The surface this binder covers on Ltp1p, from Rhizophagus irregularis, is largely nonpolar. It takes in one face of a helix, several strands and a neighbouring loop, with charged side chains among them. The binder is a 64-residue minibinder that lays two helices across it. Every structure here, like every gain, loss or neutral effect, is a computational estimate rather than a measurement.

Target sequence: MSEKINVLFVCLGNICRSPMAEAVFAHTVKKKGLESQFRIDSAGTAGFHVGASSDYRSAQTCKQYGIIIDHYARQVVTQDFGEFDYILCMDKSNLADLKDIQPKGSKAINILIFKLNYLVNMIPKENI

Starting binder: QEDLDEADLEMFEEEVEELTDKGNSMKNPDDAWQLFLALLDDIIKMMMRQRKKRKRRRRRRRRQ

Here is the predicted structure of the unmutated complex.
Amino acid sequence: MSEKINVLFVCLGNICRSPMAEAVFAHTVKKKGLESQFRIDSAGTAGFHVGASSDYRSAQTCKQYGIIIDHYARQVVTQDFGEFDYILCMDKSNLADLKDIQPKGSKAINILIFKLNYLVNMIPKENI
Amino acid sequence: QEDLDEADLEMFEEEVEELTDKGNSMKNPDDAWQLFLALLDDIIKMMMRQRKKRKRRRRRRRRQ
């Protein structure tokens, strides 16, 4: 019986970048026939939007490619660093925040995978 | 602290930075999307490889 790979995507508010990355990653894993081998979630470094559904622009972008975001915002907690193998964050501010929160000796590996401009370029620009 | 191959992580982070810079220069949303998918595919491969390495280390420690 294979051990699952536990993956957490992190951005600031958990309504735009990290829910999108979570949904696309889950879709990719499923297409590869690997969905039983991964546990995937997302969270924010701040609590501004806890309980909110994802930003409609991120949801529309994913929908164009046949991917549905079904995630309500939550904030990173210290338990996440013990439960997840990888914490993938979207900018250097996210990484710095995670390093400040992370307990010493926790197993989670913080990886910076996006710069702000890269993911923002995939979402239609918005006035509000 | 030393659970991952640090050389593999550094190479991966350099690759991510290159893909990010390339994606930021793209004006076509579909091209940016394809780079994003390529990045996620590389991440999946790295994670699967690291799990295999971890399983081999556990078998050696058990001394069976």

Each trial makes one or more swaps in the template, the best binder so far.

Trial 1 swaps Leu4 to Glu, Thr20 to Ser, Trp33 to Met and Met48 to Leu. On the target, Leu4 grazes Tyr86, Thr20 meets Lys115 and Tyr118, Trp33 covers Met20, Val24, Tyr65, Ile67 and Met122, and Met48 touches Phe38. The predicted effect is neutral, so the template stands. Met33 covers less surface, while Ser20 hydrogen-bonds to the backbone of target Lys115; losses and gains may cancel.

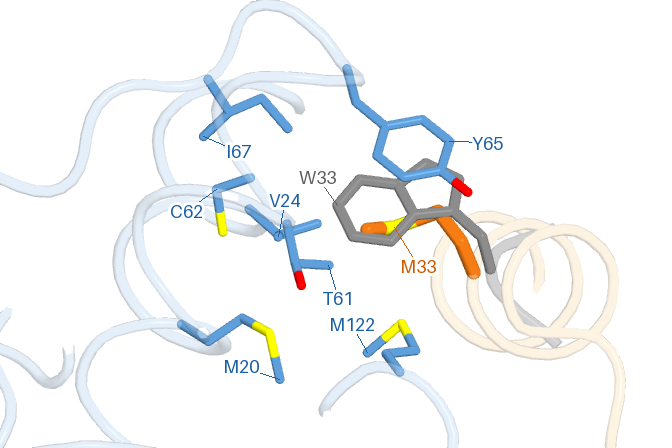
Trp33 to Met near target Val24, Tyr65 and Met122, with the old side chain gray, the new one orange and target residues blue. Each close-up shows one of several predicted models, with close polar atoms joined by dashes; the text follows the consensus of the predictions, so the two can differ.

Trial 2 combines Glu17 to Pro, Asp41 to Ile, Met48 to His and Arg51 to Met. The two acids form salt bridges with target Lys115 and Lys32, Met48 meets target Phe38, and Arg51 engages target Glu3, Ile5 and Gln37. The predicted effect is strongly negative. No reliable binding pose emerges, though a helix-breaking proline and lost polar partners are plausible causes.

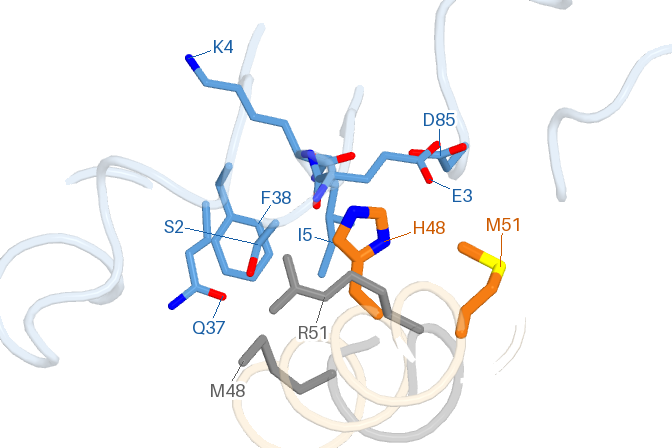
Arg51 to Met and Met48 to His, overlaid on the template's pose near target Glu3, Gln37 and Phe38.

Trial 3 makes Thr20 to Leu, Trp33 to Met and Leu40 to Met. The old residues rest against target Lys115, Tyr65 and Phe25 respectively, among others. Together the swaps have a neutral predicted effect. Met40 extends to target Phe9, Ala21 and Thr28, perhaps offsetting Met33, which keeps only target Tyr65 and Met122.

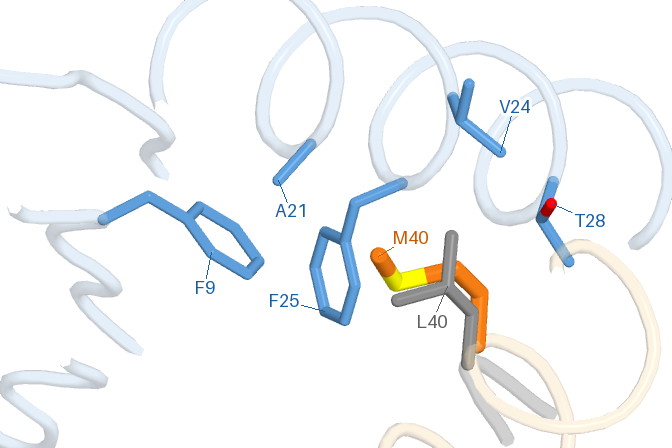
Leu40 to Met among target Phe9, Ala21, Val24, Phe25 and Thr28.

Trial 4 brings Met26 to Arg, Asp30 to Pro, Phe36 to His and Met48 to Ile. On the target, Met26 brushes Asn121, Asp30 hydrogen-bonds to Tyr65, Phe36 contacts Ala21, Val24, Phe114 and Met122, and Met48 meets Phe38. Here the predicted effect is negative. The binder shifts, Pro30 loses the hydrogen bond, and His36 touches only target Phe114 and Leu119. Histidine may be too polar for this patch.

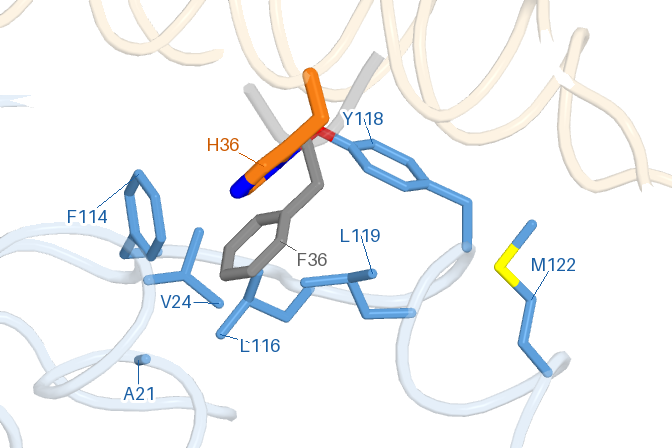
Phe36 to His near target Ala21, Val24, Phe114 and Leu119.

Trial 5 swaps Glu13 to Gln, Ala32 to Gln, Trp33 to Met and Leu40 to Met. Glu13 has no stable partner, Ala32 skims target Tyr118 and Met122, Trp33 covers the patch around target Tyr65, and Leu40 meets target Val24 and Phe25. The predicted effect is positive, and this becomes the template. Gln13 lies against target Leu112 and hydrogen-bonds to the backbone of Ile113, Gln32 reaches target Tyr118, and Met40 again broadens its contacts. Both methionines appeared in the neutral trial 3, which hints at the glutamines without isolating either.

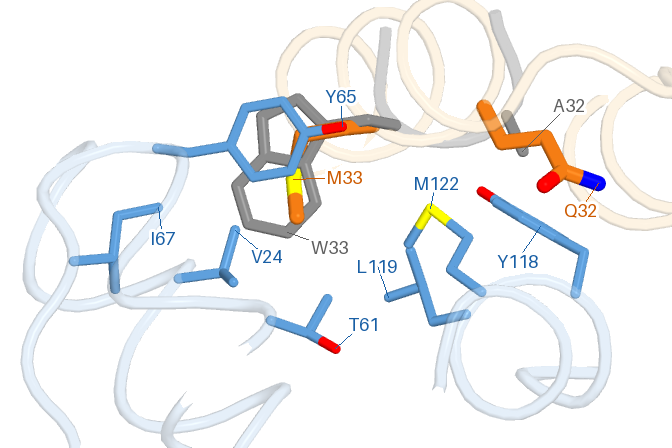
Trp33 to Met and Ala32 to Gln near target Tyr65, Tyr118 and Met122.

Trial 6 is a single swap, Met46 to Trp, where the second helix touches target Tyr86. Its predicted effect is positive, and Trp46 joins the template. The partner is unchanged, but a broad indole ring probably fits against the tyrosine better than a flexible chain does. Elsewhere, binder Thr20 gains a hydrogen bond to the backbone of target Phe114.

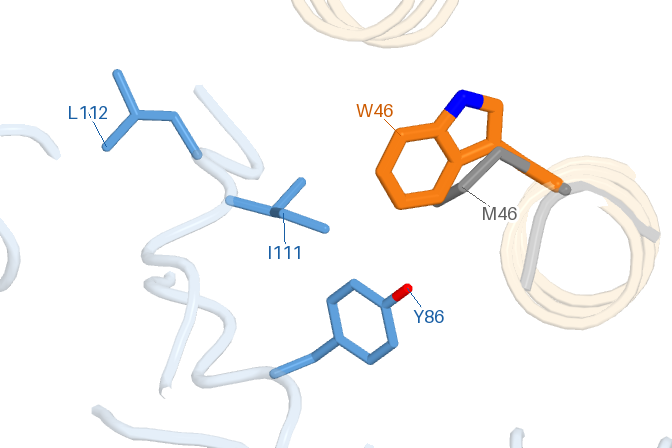
Met46 to Trp beside target Tyr86, Ile111 and Leu112.

Trial 7 tests Gln1 to Arg, Gln13 to Tyr, Asp21 to Ala and Gln32 to Tyr. Gln1 grazes target Asp85 and Lys107, Gln13 meets target Leu112, Asp21 is currently unpaired, and Gln32 contacts target Tyr118 and Met122. A large negative effect is predicted. None of the new residues holds a contact, and hydrogen bonds to target Phe114, Tyr118 and Tyr65 disappear. The tyrosines may be too bulky to sit where the glutamines do.

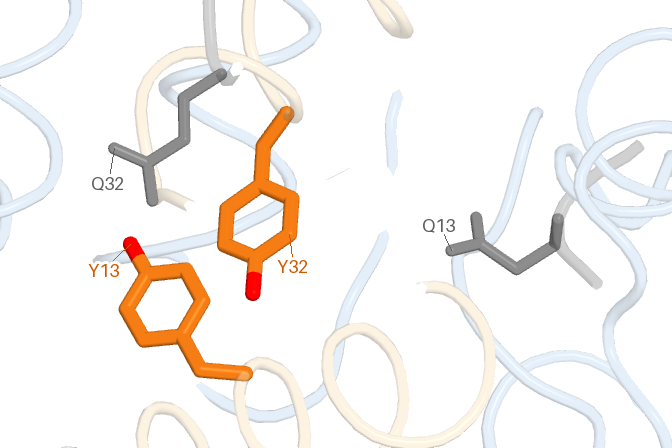
Gln13 to Tyr and Gln32 to Tyr, with the old binder overlaid on the new pose and no target residue near enough to draw.

Trial 8 swaps Thr20 to Met. The threonine lies along target Phe114, Lys115 and Leu116 and makes its hydrogen bond to the Phe114 backbone. The predicted effect is neutral. Methionine gives up that bond but adds target Tyr118, apparently an even trade.

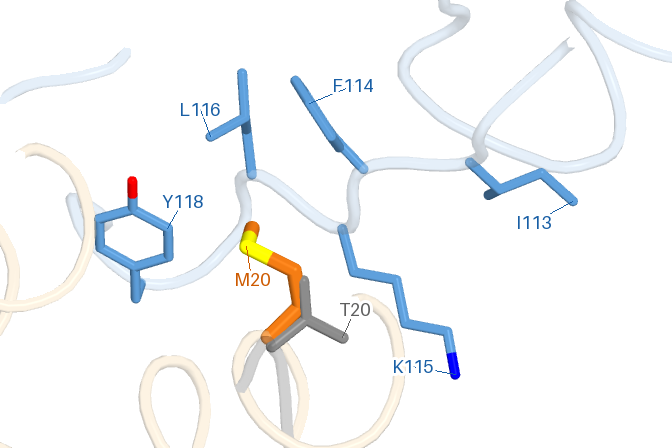
Thr20 to Met along target Phe114, Lys115, Leu116 and Tyr118.

Trial 9, Glu17 to Asp, shortens a first-helix acid that has no lasting contact in this template. Essentially no effect is predicted. Asp17 only skims target Ile113 and Lys115, so probably little depends on the acid's length.

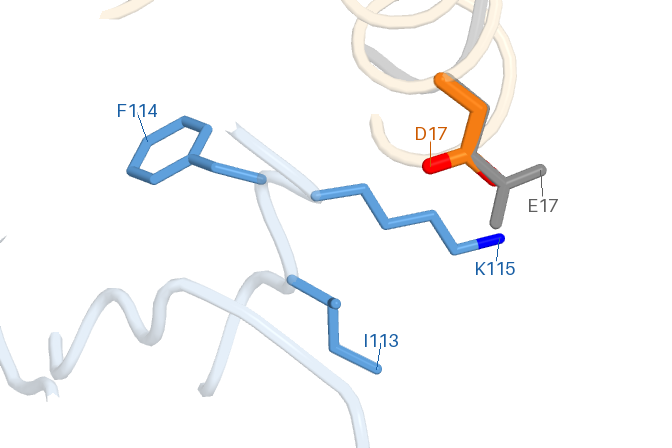
Glu17 to Asp near target Ile113, Phe114 and Lys115.

Trial 10 combines Gln1 to Met, Asp21 to Phe, Asp41 to Val and Ile43 to Thr. The first two positions are scarcely engaged, Asp41 pairs with target Lys32, and Ile43 contacts target Phe25 and Leu88. The predicted effect comes out neutral. The salt bridge goes and Thr43 keeps only target Phe25, suggesting that the lost contacts are dispensable.

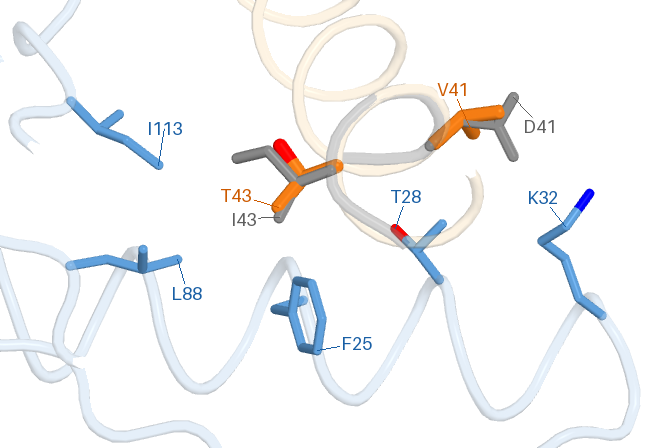
Ile43 to Thr and Asp41 to Val near target Phe25, Lys32 and Leu88.

Trial 11 makes Leu9 to Ile, at a first-helix position without a regular partner. The swap is neutral in its predicted effect. Ile9 just reaches target Asn110 and Leu112, likely too lightly to matter.

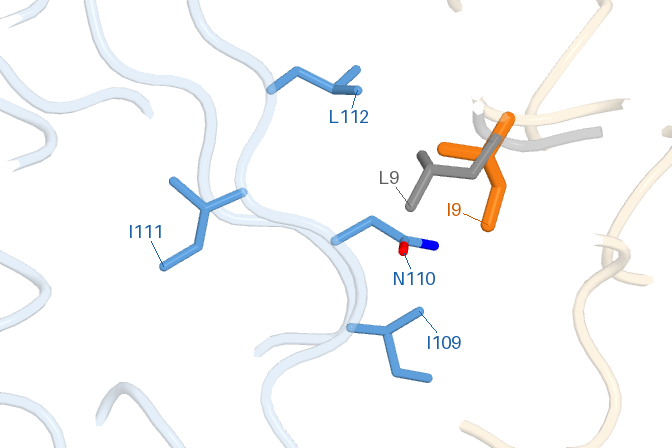
Leu9 to Ile near target Asn110 and Leu112.

Trial 12 swaps Phe12 to Tyr, Gln32 to Leu, Trp46 to Tyr and Gln50 to Asn. Phe12 has no firm contact, Gln32 meets target Tyr118 and Met122, and Trp46 leans on target Tyr86, which Gln50 grazes. The predicted effect is sharply negative. Leu32 and Tyr46 keep those partners and Asn50 adds a hydrogen bond to target Tyr86, so local contacts do not explain the drop. Farther away, binder Thr20 and Phe36 lose some contact with the target loop.

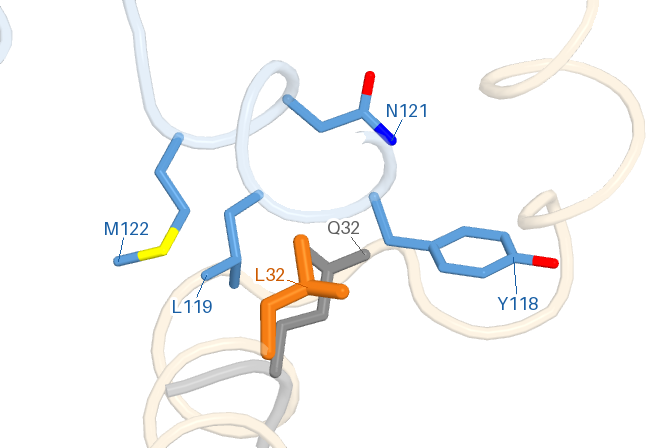
Gln32 to Leu beside target Tyr118 and Met122.

Trial 13 tries Pro29 to Glu, early in the second helix, where proline brushes target Tyr65 and Met122. The prediction shows no appreciable effect. Glu29 settles against target Met122 while binder Gln32 lets go of it, so one contact may simply replace another.

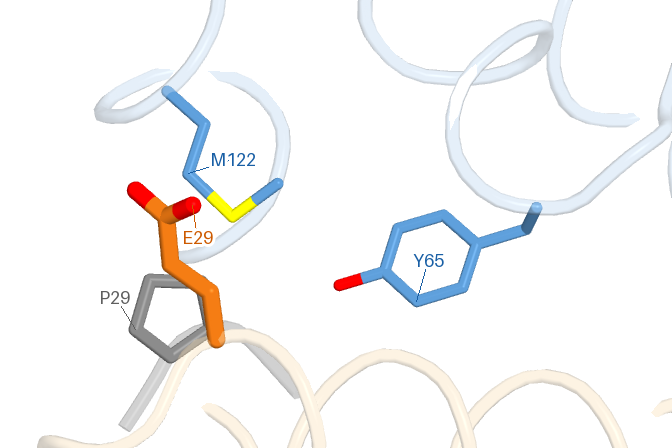
Pro29 to Glu beside target Tyr65 and Met122.

Trial 14 brings Thr20 to Met, Phe36 to Leu and Asp41 to Glu. On the target, Thr20 follows the loop from Phe114 to Leu116, Phe36 touches Met20, Ala21, Val24, Tyr118 and Leu119, and Asp41 pairs with Lys32. The predicted effect is positive, and all three swaps enter the template. Leu36 fits against target Val24, Phe114 and Leu116, Glu41 meets target Thr28, and binder Leu39 regains target Phe114. Closer packing around that phenylalanine may be the reason. Thr20 to Met was neutral alone, so the gain probably needs at least one of the other swaps.

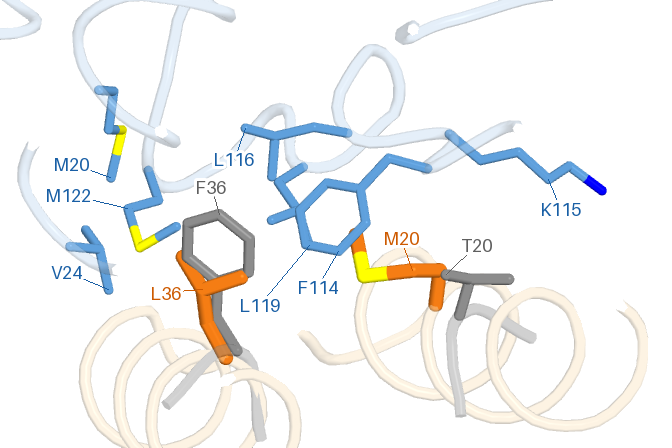
Phe36 to Leu and Thr20 to Met around target Val24, Phe114 and Leu116.

Trial 15 tests Met20 to Ile, Lys27 to Ile, Leu36 to Met and Met47 to Leu. Binder Met20 and Leu36 share target Phe114 and Leu116, Lys27 sits unengaged in the binder's loop, and Met47 contacts target Ile5, Val7 and Tyr86. The predicted effect is large and negative. Ile20 and Met36 both lose target Leu116, Leu47 trades target Val7 for Phe25 and Phe38, and binder Gln13 loses its hydrogen bond. Since the contacting residues remain hydrophobic, shape is the likelier problem.

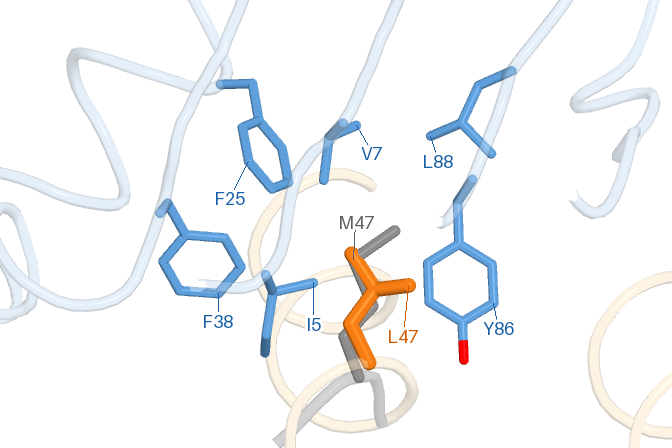
Met47 to Leu among target Ile5, Val7, Phe25, Phe38 and Tyr86.

Trial 16 makes Glu17 to Asp, Pro29 to Glu and Lys55 to Arg. Glu17 now rests on target Lys115, Pro29 skims target Tyr65 and Met122, and Lys55 grazes target Glu3. A neutral effect is predicted. Arg55 forms a salt bridge with target Glu3, perhaps balanced by the loss of one between binder Asp21 and target Lys115.

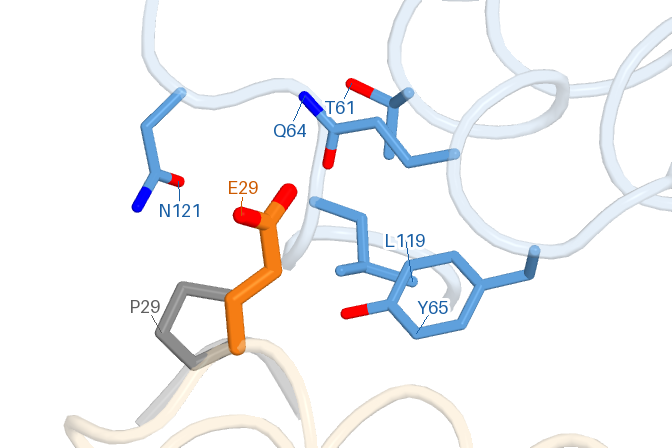
Pro29 to Glu near target Thr61, Gln64 and Tyr65.

Trial 17 swaps Met40 to Arg, where methionine nestles among target Ala21, Val24, Phe25, Thr28 and Phe114. The predicted effect is strongly negative. Arg40 keeps only target Val24 and Phe25, and binder Leu36 loses target Phe114. The likely cost is burying a charge in a nonpolar pocket with no acid to pair it.

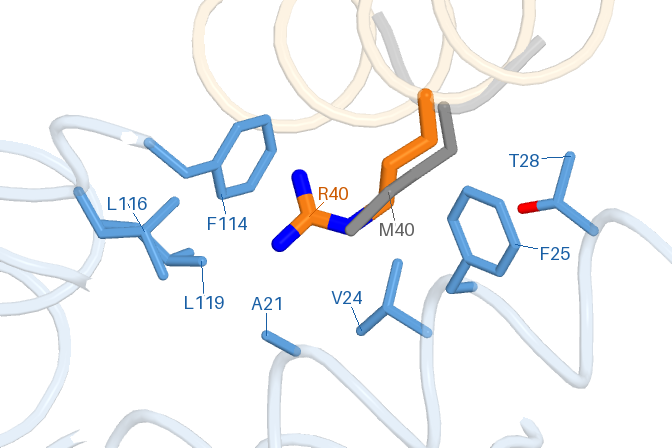
Met40 to Arg among target Ala21, Val24, Phe25, Thr28 and Phe114.

The best design is the template from trial 14, predicted to be far better than the start and to have a confidently modelled interface. It carries Glu13 to Gln, Thr20 to Met, Ala32 to Gln, Trp33 to Met, Phe36 to Leu, Leu40 to Met, Asp41 to Glu and Met46 to Trp.

Final binder: QEDLDEADLEMFQEEVEELMDKGNSMKNPDDQMQLLLALMEDIIKWMMRQRKKRKRRRRRRRRQ

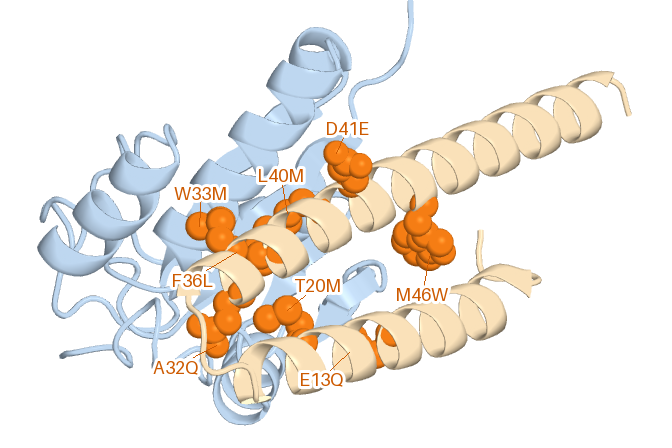
The final complex, with the target pale blue, the binder pale orange and side chains that differ from the start as orange spheres.

For this target, the predictions favor a hydrophobic face on the binder's second helix. Leu36, Leu39, Met40, Ile43 and Ile44 cover the region around target Val24, Phe25 and Phe114, while Met47 reaches target Ile5 and Val7. Single swaps give the clearest lessons: an uncharged, nonpolar side chain at binder position 40, and tryptophan at 46 against target Tyr86. The case for Gln13 at the target's Ile113 backbone, Gln32 beside its loop and Leu36 rests on combined swaps. Binder position 20 accepts threonine or methionine, and positions 9, 17 and 29 tolerate isoleucine, aspartate and glutamate respectively. The salt bridge to target Lys32 appears optional.

The predictions weigh most directly against arginine at binder position 40. With less certainty, because the swaps came in groups, they also disfavor proline at 17 or 30, histidine at 36, tyrosine at 13 or 32, and reshaping the hydrophobic side chains at 20, 36 and 47 together.